A phenylalanine, set in a strand between a lysine and a pair of aspartates, marks this site on the DUF4440 domain-containing protein of Paraurantiacibacter namhicola. The binder is an 88-residue minibinder. All structures and binding effects described here are computed, and none has been measured.

Target sequence: MSGKWLAATLALAPMALTATPAAAQDAAATENTADADAATAPIREAFFARMKEGRTGEALEALFVKAGQSLIKPVALSDLERQFDNAITLYGPLRECHVYQQESAATLLASYRYLCQHDRMITRWHLTFIRLPNGWQGGYIKFDDKFSDVLGKN

Starting binder: MKRREFDTLDELRAFLERLRRSRNPLASLLARLILADLDEWFGPSERSYFSPAFVFARDPAAGPDDSFAILLARQGGRYSVSYDEVDD

The two are predicted to dock like this:
Amino acid sequence: MSGKWLAATLALAPMALTATPAAAQDAAATENTADADAATAPIREAFFARMKEGRTGEALEALFVKAGQSLIKPVALSDLERQFDNAITLYGPLRECHVYQQESAATLLASYRYLCQHDRMITRWHLTFIRLPNGWQGGYIKFDDKFSDVLGKN
Amino acid sequence: MKRREFDTLDELRAFLERLRRSRNPLASLLARLILADLDEWFGPSERSYFSPAFVFARDPAAGPDDSFAILLARQGGRYSVSYDEVDD
């Protein structure tokens, strides 16, 4: 039966080559997503809570200021704040946000897509986080008003 | 920050491909993230939208001087990018 144990080692090769069971891949992907979800949830929740209060600058600080130290240049924060304030002017205050898609890769990237209700529009928001040696941080944020594209993907 | 403007999405894509090959690992990562969804976010659309994107430095003690940001927009049929300087 030692040959079967060596074949079991080669069976790991089939996992590496072809027949990695879908359930095993799903479980690993689910575990990676759960870790990222837990680490990023306080950040994501603070961001949208402050956006709902119309505190755009403070919302961006939730993403990009850690322990009183900004992780991006002040001009970049100011430009982002202006863009988000323009969205509030155009569509009205943000009211509700609901995640509709989340995914992660190799425990290094995590992506969250939201639909957000404004008084006059539904917007899409995409927040991406990266894990560096010092922890998870916001890396990528964008928004638009193409909410109808979400329904077209059934 | 530096600014570029382009008349077409293909020109913007070519610029982002150049950033993807940067020696700066944050610029390269951010360019890859943007390129992965570029057609979805900037493809044909009747509506205006903003699509800012950026990536942080890995050493928080160094502060914002060790960071990289890219901000994208489409306005009036033109594409613009504001980005941090790259020493390549």

That phenylalanine is target F143, initially contacted by F50 and P52 of the binder's second strand. Mutations are always in the binder, and each mutant is made from and compared with the reference, the best design so far.

What does V55H+P60H+S67E do to the starting design?

Prediction: It ranks worse. In the reference, binder loop residue P60 rests against target L71 and its backbone hydrogen-bonds to target Q69, while the backbone of S67, in the third strand, bonds to target K73. Binder V55 has no stable partner. The mutant cannot be placed reliably on the target, so its contacts offer no explanation.

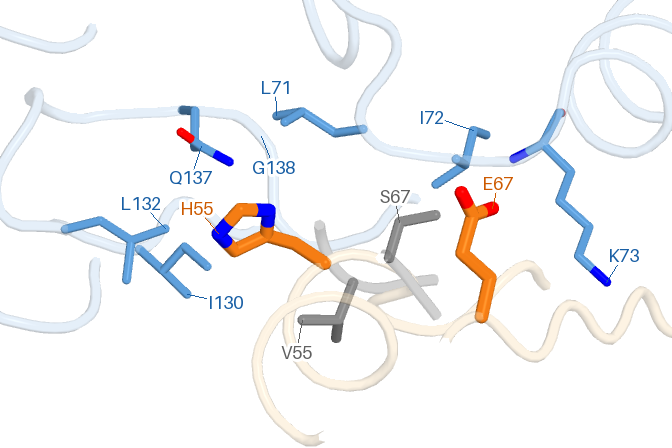
V55H and S67E near target L71, I72 and K73, with old side chains gray, new ones orange and target residues blue. Dashes in these pictures mark polar contacts in a single prediction; only those that persist from model to model count as bonds in the text.

Does E40D, shortening an acid in the second helix, matter?

Prediction: The ranking is about the same, and the reference stays. Either acid forms a salt bridge with target K153. The pose shifts, adding backbone hydrogen bonds to target I141, K142 and F143, but these bring no clear advantage.

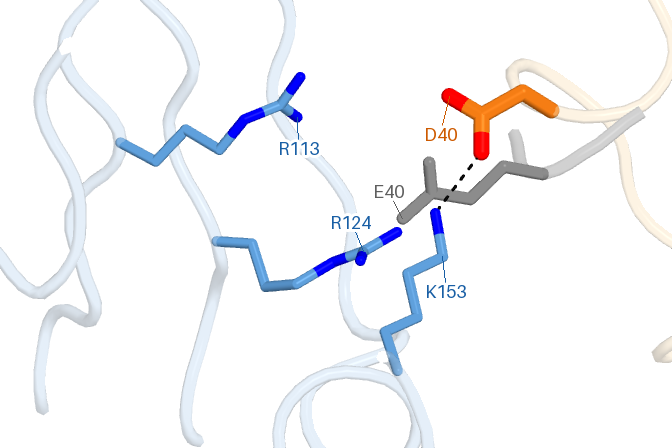
E40D with target R113, R124 and K153.

How does S51N+P52L+P64A compare?

Prediction: It comes out ahead and becomes the reference. In a shifted pose, binder N51 meets target Q83 and pairs backbones with target F143, which serine only grazed. L52 lies against target K142, whereas proline contacted target L80, F84 and F143. Loop residue A64 keeps contact with target I72 and K73 and adds a backbone bond to target S70. Replacing prolines frees backbone amides for hydrogen bonding, which may help, though no mutation is isolated.

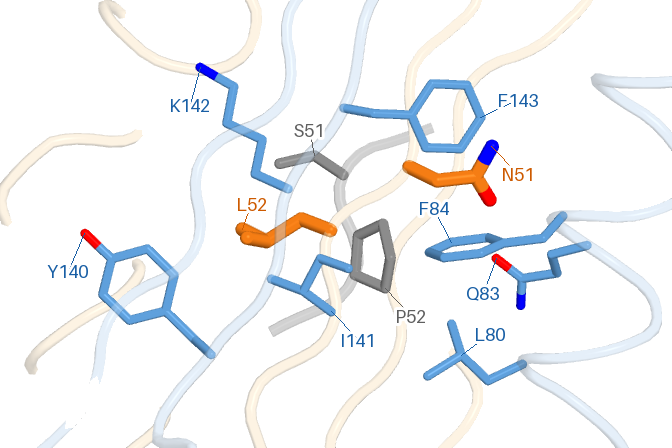
P52L and S51N with target L80, Q83, K142 and F143.

What follows from A64I in that loop?

Prediction: Binding is predicted to weaken. Isoleucine keeps neither alanine's backbone bond to target S70 nor its contacts with target I72 and K73. A bulky, branched side chain probably fits poorly against this target loop.

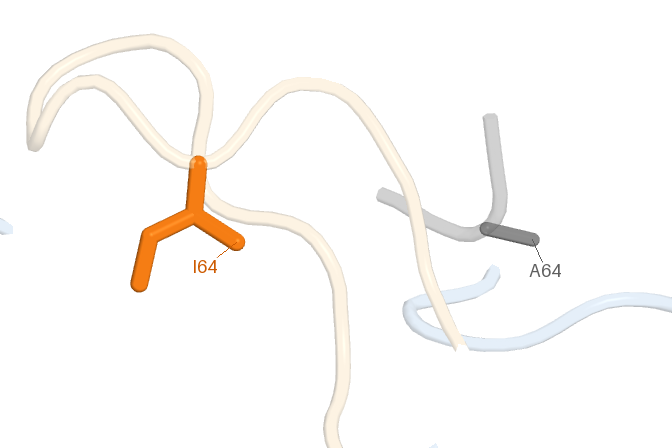
A64I, with the old binder laid onto the new pose and no target residue close enough to draw.

Where does F56I+P60R+L71A rank?

Prediction: It ranks worse. Binder F56, in the second strand, leans on target I130, which isoleucine only brushes. P60R trades contact with target L132 for a faint touch on target Q69. In the third strand, binder L71 lies against target D79 and L80, while alanine hardly reaches that helix. Reduced nonpolar contact is a plausible shared cause.

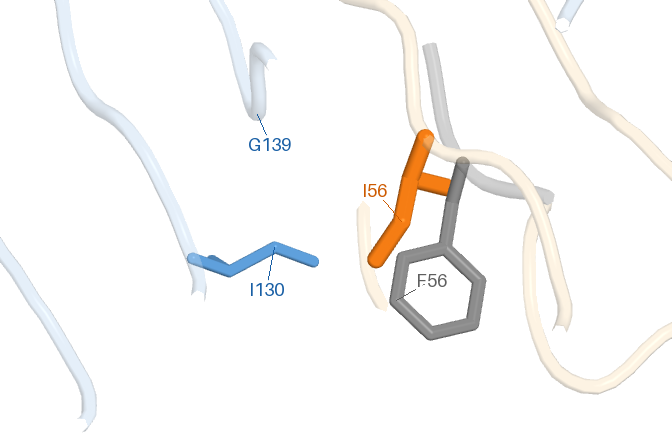
F56I with target I130 and G139.

How does N51S+V55A+V86P fare?

Prediction: It comes out behind. Binder S51 keeps the backbone bond to target F143 but loses asparagine's packing there and at target Q83. V55A loosens the second strand's contact with target F64 and I72 and loses a backbone bond to target G139. Binder loop position 86 has no lasting contact either way, so the smaller strand residues are the likelier cause.

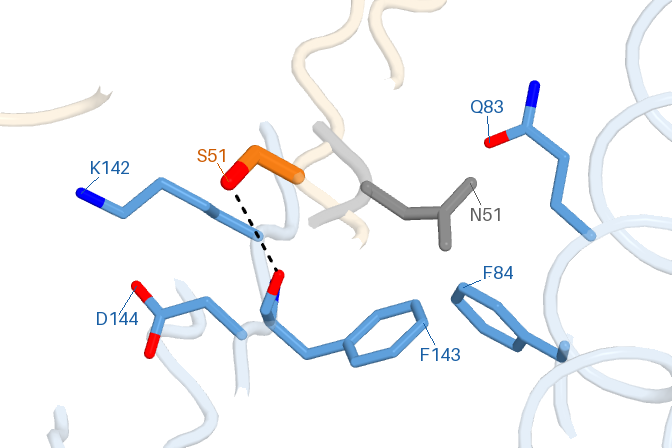
N51S with target Q83, K142 and F143.

What is the effect of F42L in the second helix?

Prediction: The mutant is predicted to bind more weakly. Both side chains merely skim target K146, so direct contacts explain little. Binder S48 loses its hydrogen bond to target D145, suggesting an indirect effect.

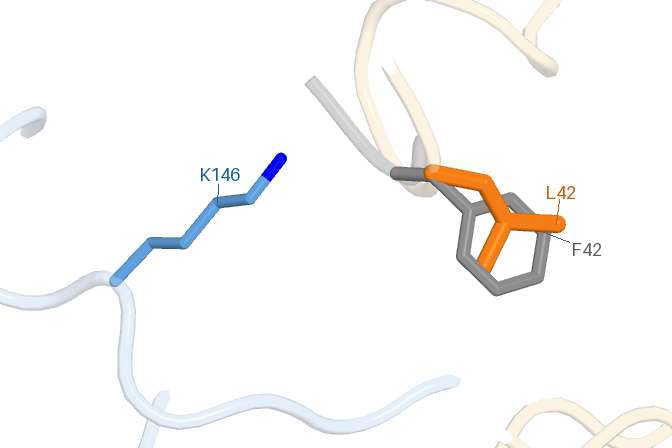
F42L beside target K146.

What happens with L71V in the third strand?

Prediction: It ranks about level, and leucine stays. Valine retains contact with target L80 but not D79. As the pose shifts, binder E46 gains a salt bridge to target K146 and binder F50 bonds to target D145, while binder S48 and D84 lose their links to target D145 and K73, respectively. These changes may cancel.

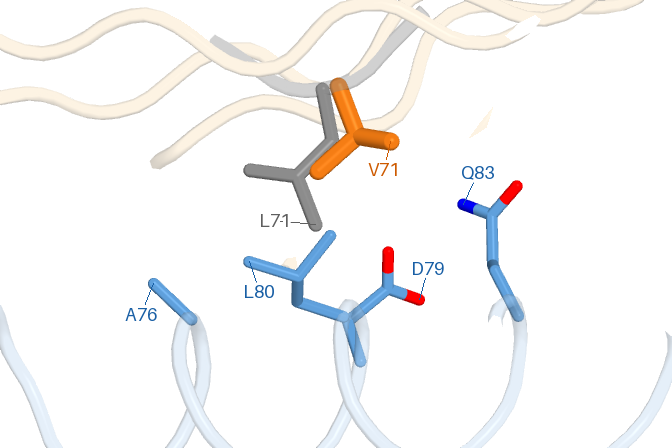
L71V with target A76, D79, L80 and Q83.

How does A53Q in the second strand compare?

Prediction: It is predicted to bind more tightly and is carried forward. Alanine contacted target L80 and paired backbones with target I141; glutamine instead lies along target K142. Binder D37 gains a salt bridge to that lysine, and binder W41 and F50 reach target D144 and L90, respectively. The longer polar side chain may suit the lysine's surroundings and help seat the second helix.

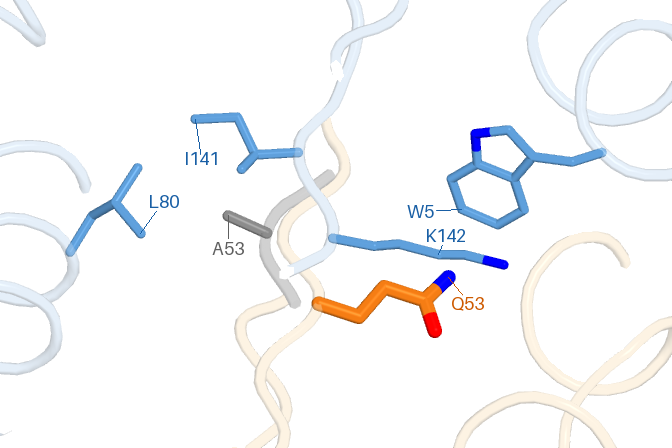
A53Q with target L80, I141 and K142.

What does S48R+L52A+A73F do?

Prediction: It ranks worse, in a shifted pose. Binder loop residue S48 bonds to target D145 and touches target K146, whereas arginine finds no stable partner. In the current reference, binder L52 nestles among target L80, Q83, F84 and F143, pairing backbones with the last; alanine scarcely reaches F143. A73F, in the third strand, firms up contact with target Q83, apparently too little to compensate.

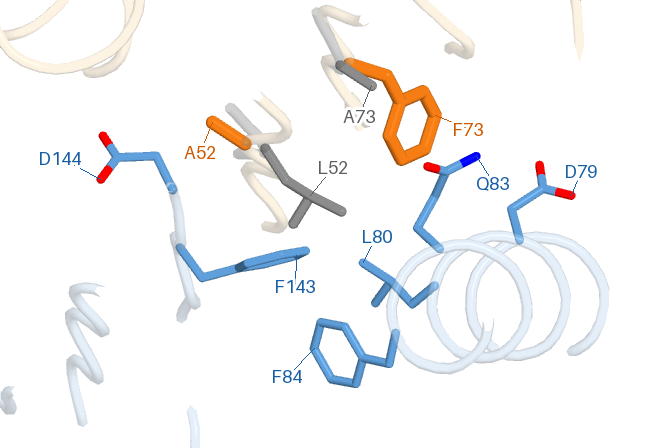
L52A and A73F with target L80, Q83, F84 and F143.

Where does W41Y+Y49H+V55M land?

Prediction: It comes out far ahead and becomes the reference. In the second helix, Y41 preserves tryptophan's contacts with target K142, D144 and K146, and adds hydrogen bonds to target D144 and the F143 backbone. Loop residue H49 keeps its backbone bond to target D145 but gives up target L90. M55 rests on target Y140, as valine does by this stage. The new tyrosine hydroxyl is a likely contributor, though it is not tested alone.

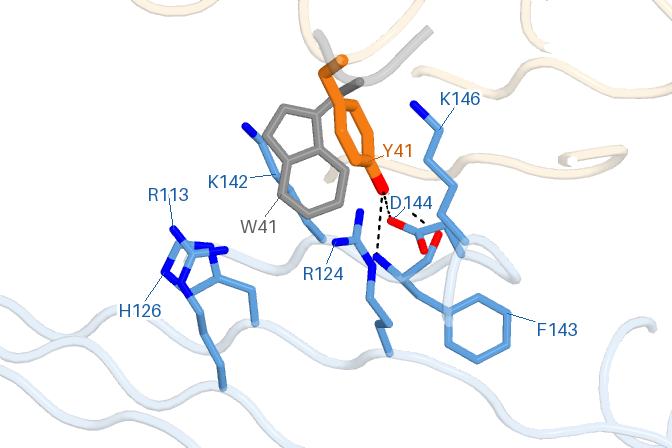
W41Y with target K142, F143, D144 and K146.

What comes of S48A?

Prediction: Binding is predicted to weaken greatly. Alanine still touches target K146 but has no hydroxyl to bond with target D145. Binder Y41 also loses its hold on target D144, so the serine probably supports the polar contacts around both aspartates.

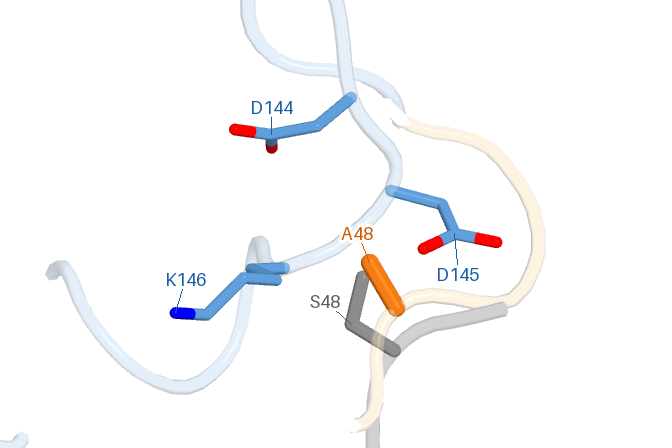
S48A with target D144, D145 and K146.

How does R47E+H49N+F54S fare?

Prediction: It ranks far worse. Binder F54, in the second strand, spans target F64, I72, A76 and L80. Serine reaches only L80 of these, although it keeps the backbone pairing with target I141 and adds a hydrogen bond there. In the binder loop, H49N loses the bond to target D145, and R47E loses already faint contacts. Removing the ring from a hydrophobic patch may account for much of the drop.

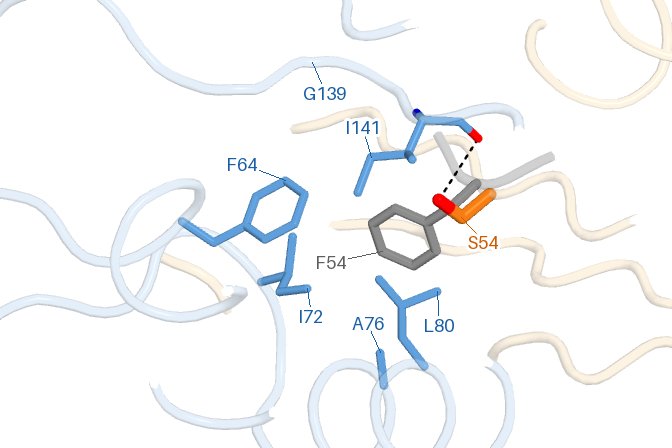
F54S with target F64, I72, A76, L80 and I141.

What is the effect of Y41Q+Q53Y+F56I?

Prediction: The mutant comes out far behind. Binder Q41 retains target K142 and K146 but loses tyrosine's hydrogen bonds to target F143 and D144. Y53 contacts target K142, as glutamine did. Binder F56 now covers target F64, L71, I72 and G139, whereas isoleucine packs against only I72, with a backbone bond to G139. Losses at either 41 or 56 could be responsible.

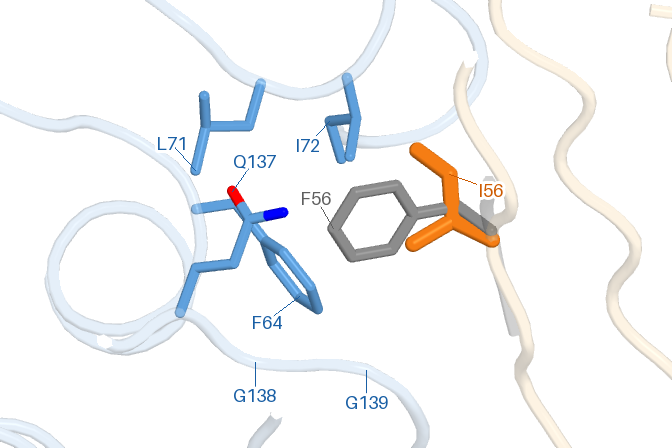
F56I with target F64, L71, I72 and G139.

How does F56W compare?

Prediction: It is predicted to bind more weakly. Tryptophan keeps phenylalanine's partners, extends to target Q137 and G138, and hydrogen-bonds to the backbone of target G138 and G139. These added contacts do not explain the outcome.

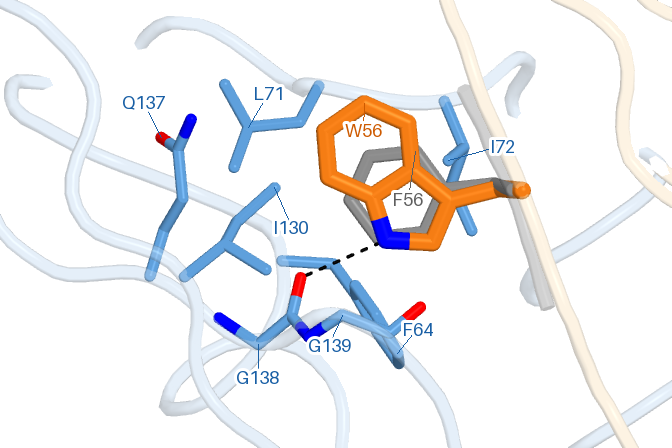
F56W with target F64, L71, I72, Q137, G138 and G139.

The best design overall carries W41Y+Y49H+S51N+P52L+A53Q+V55M+P64A. It ranks far better than the start, and its interface is predicted with confidence.

Final binder: MKRREFDTLDELRAFLERLRRSRNPLASLLARLILADLDEYFGPSERSHFNLQFMFARDPAAGADDSFAILLARQGGRYSVSYDEVDD

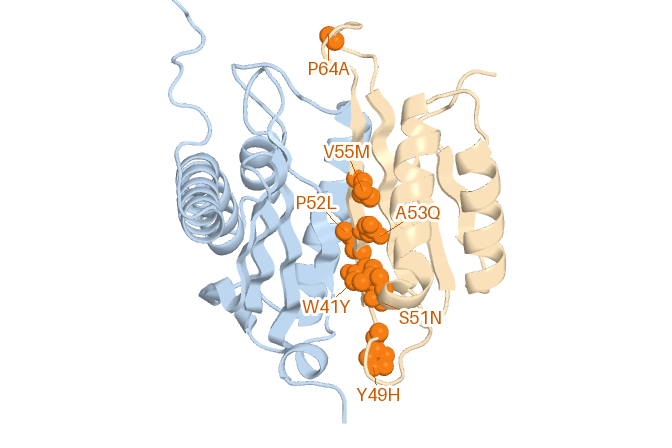
The whole final complex, target pale blue and binder pale orange, with side chains that differ from the start as orange spheres.

The predictions favor a binder strand that pairs with the target's, with binder F50, L52 and F54 bonding to the backbones of target D145, F143 and I141. Hydrophobic side chains cover the adjoining surface: leucine at binder 52, phenylalanine at 54 and 56, and leucine or valine at 71. The charged stretch favors polar partners, most clearly serine at binder 48 for target D145 and glutamine at 53 beside target K142, and probably tyrosine at 41 for target D144. Binder D37 and D84 add salt bridges to target K142 and K73.

The predictions disfavor removing the hydroxyl at binder 48, and placing leucine at 42, tryptophan at 56 or isoleucine at 64. Shrinking binder Y41, L52, F54 or F56 also looks unfavorable, though that evidence comes only from combined mutations.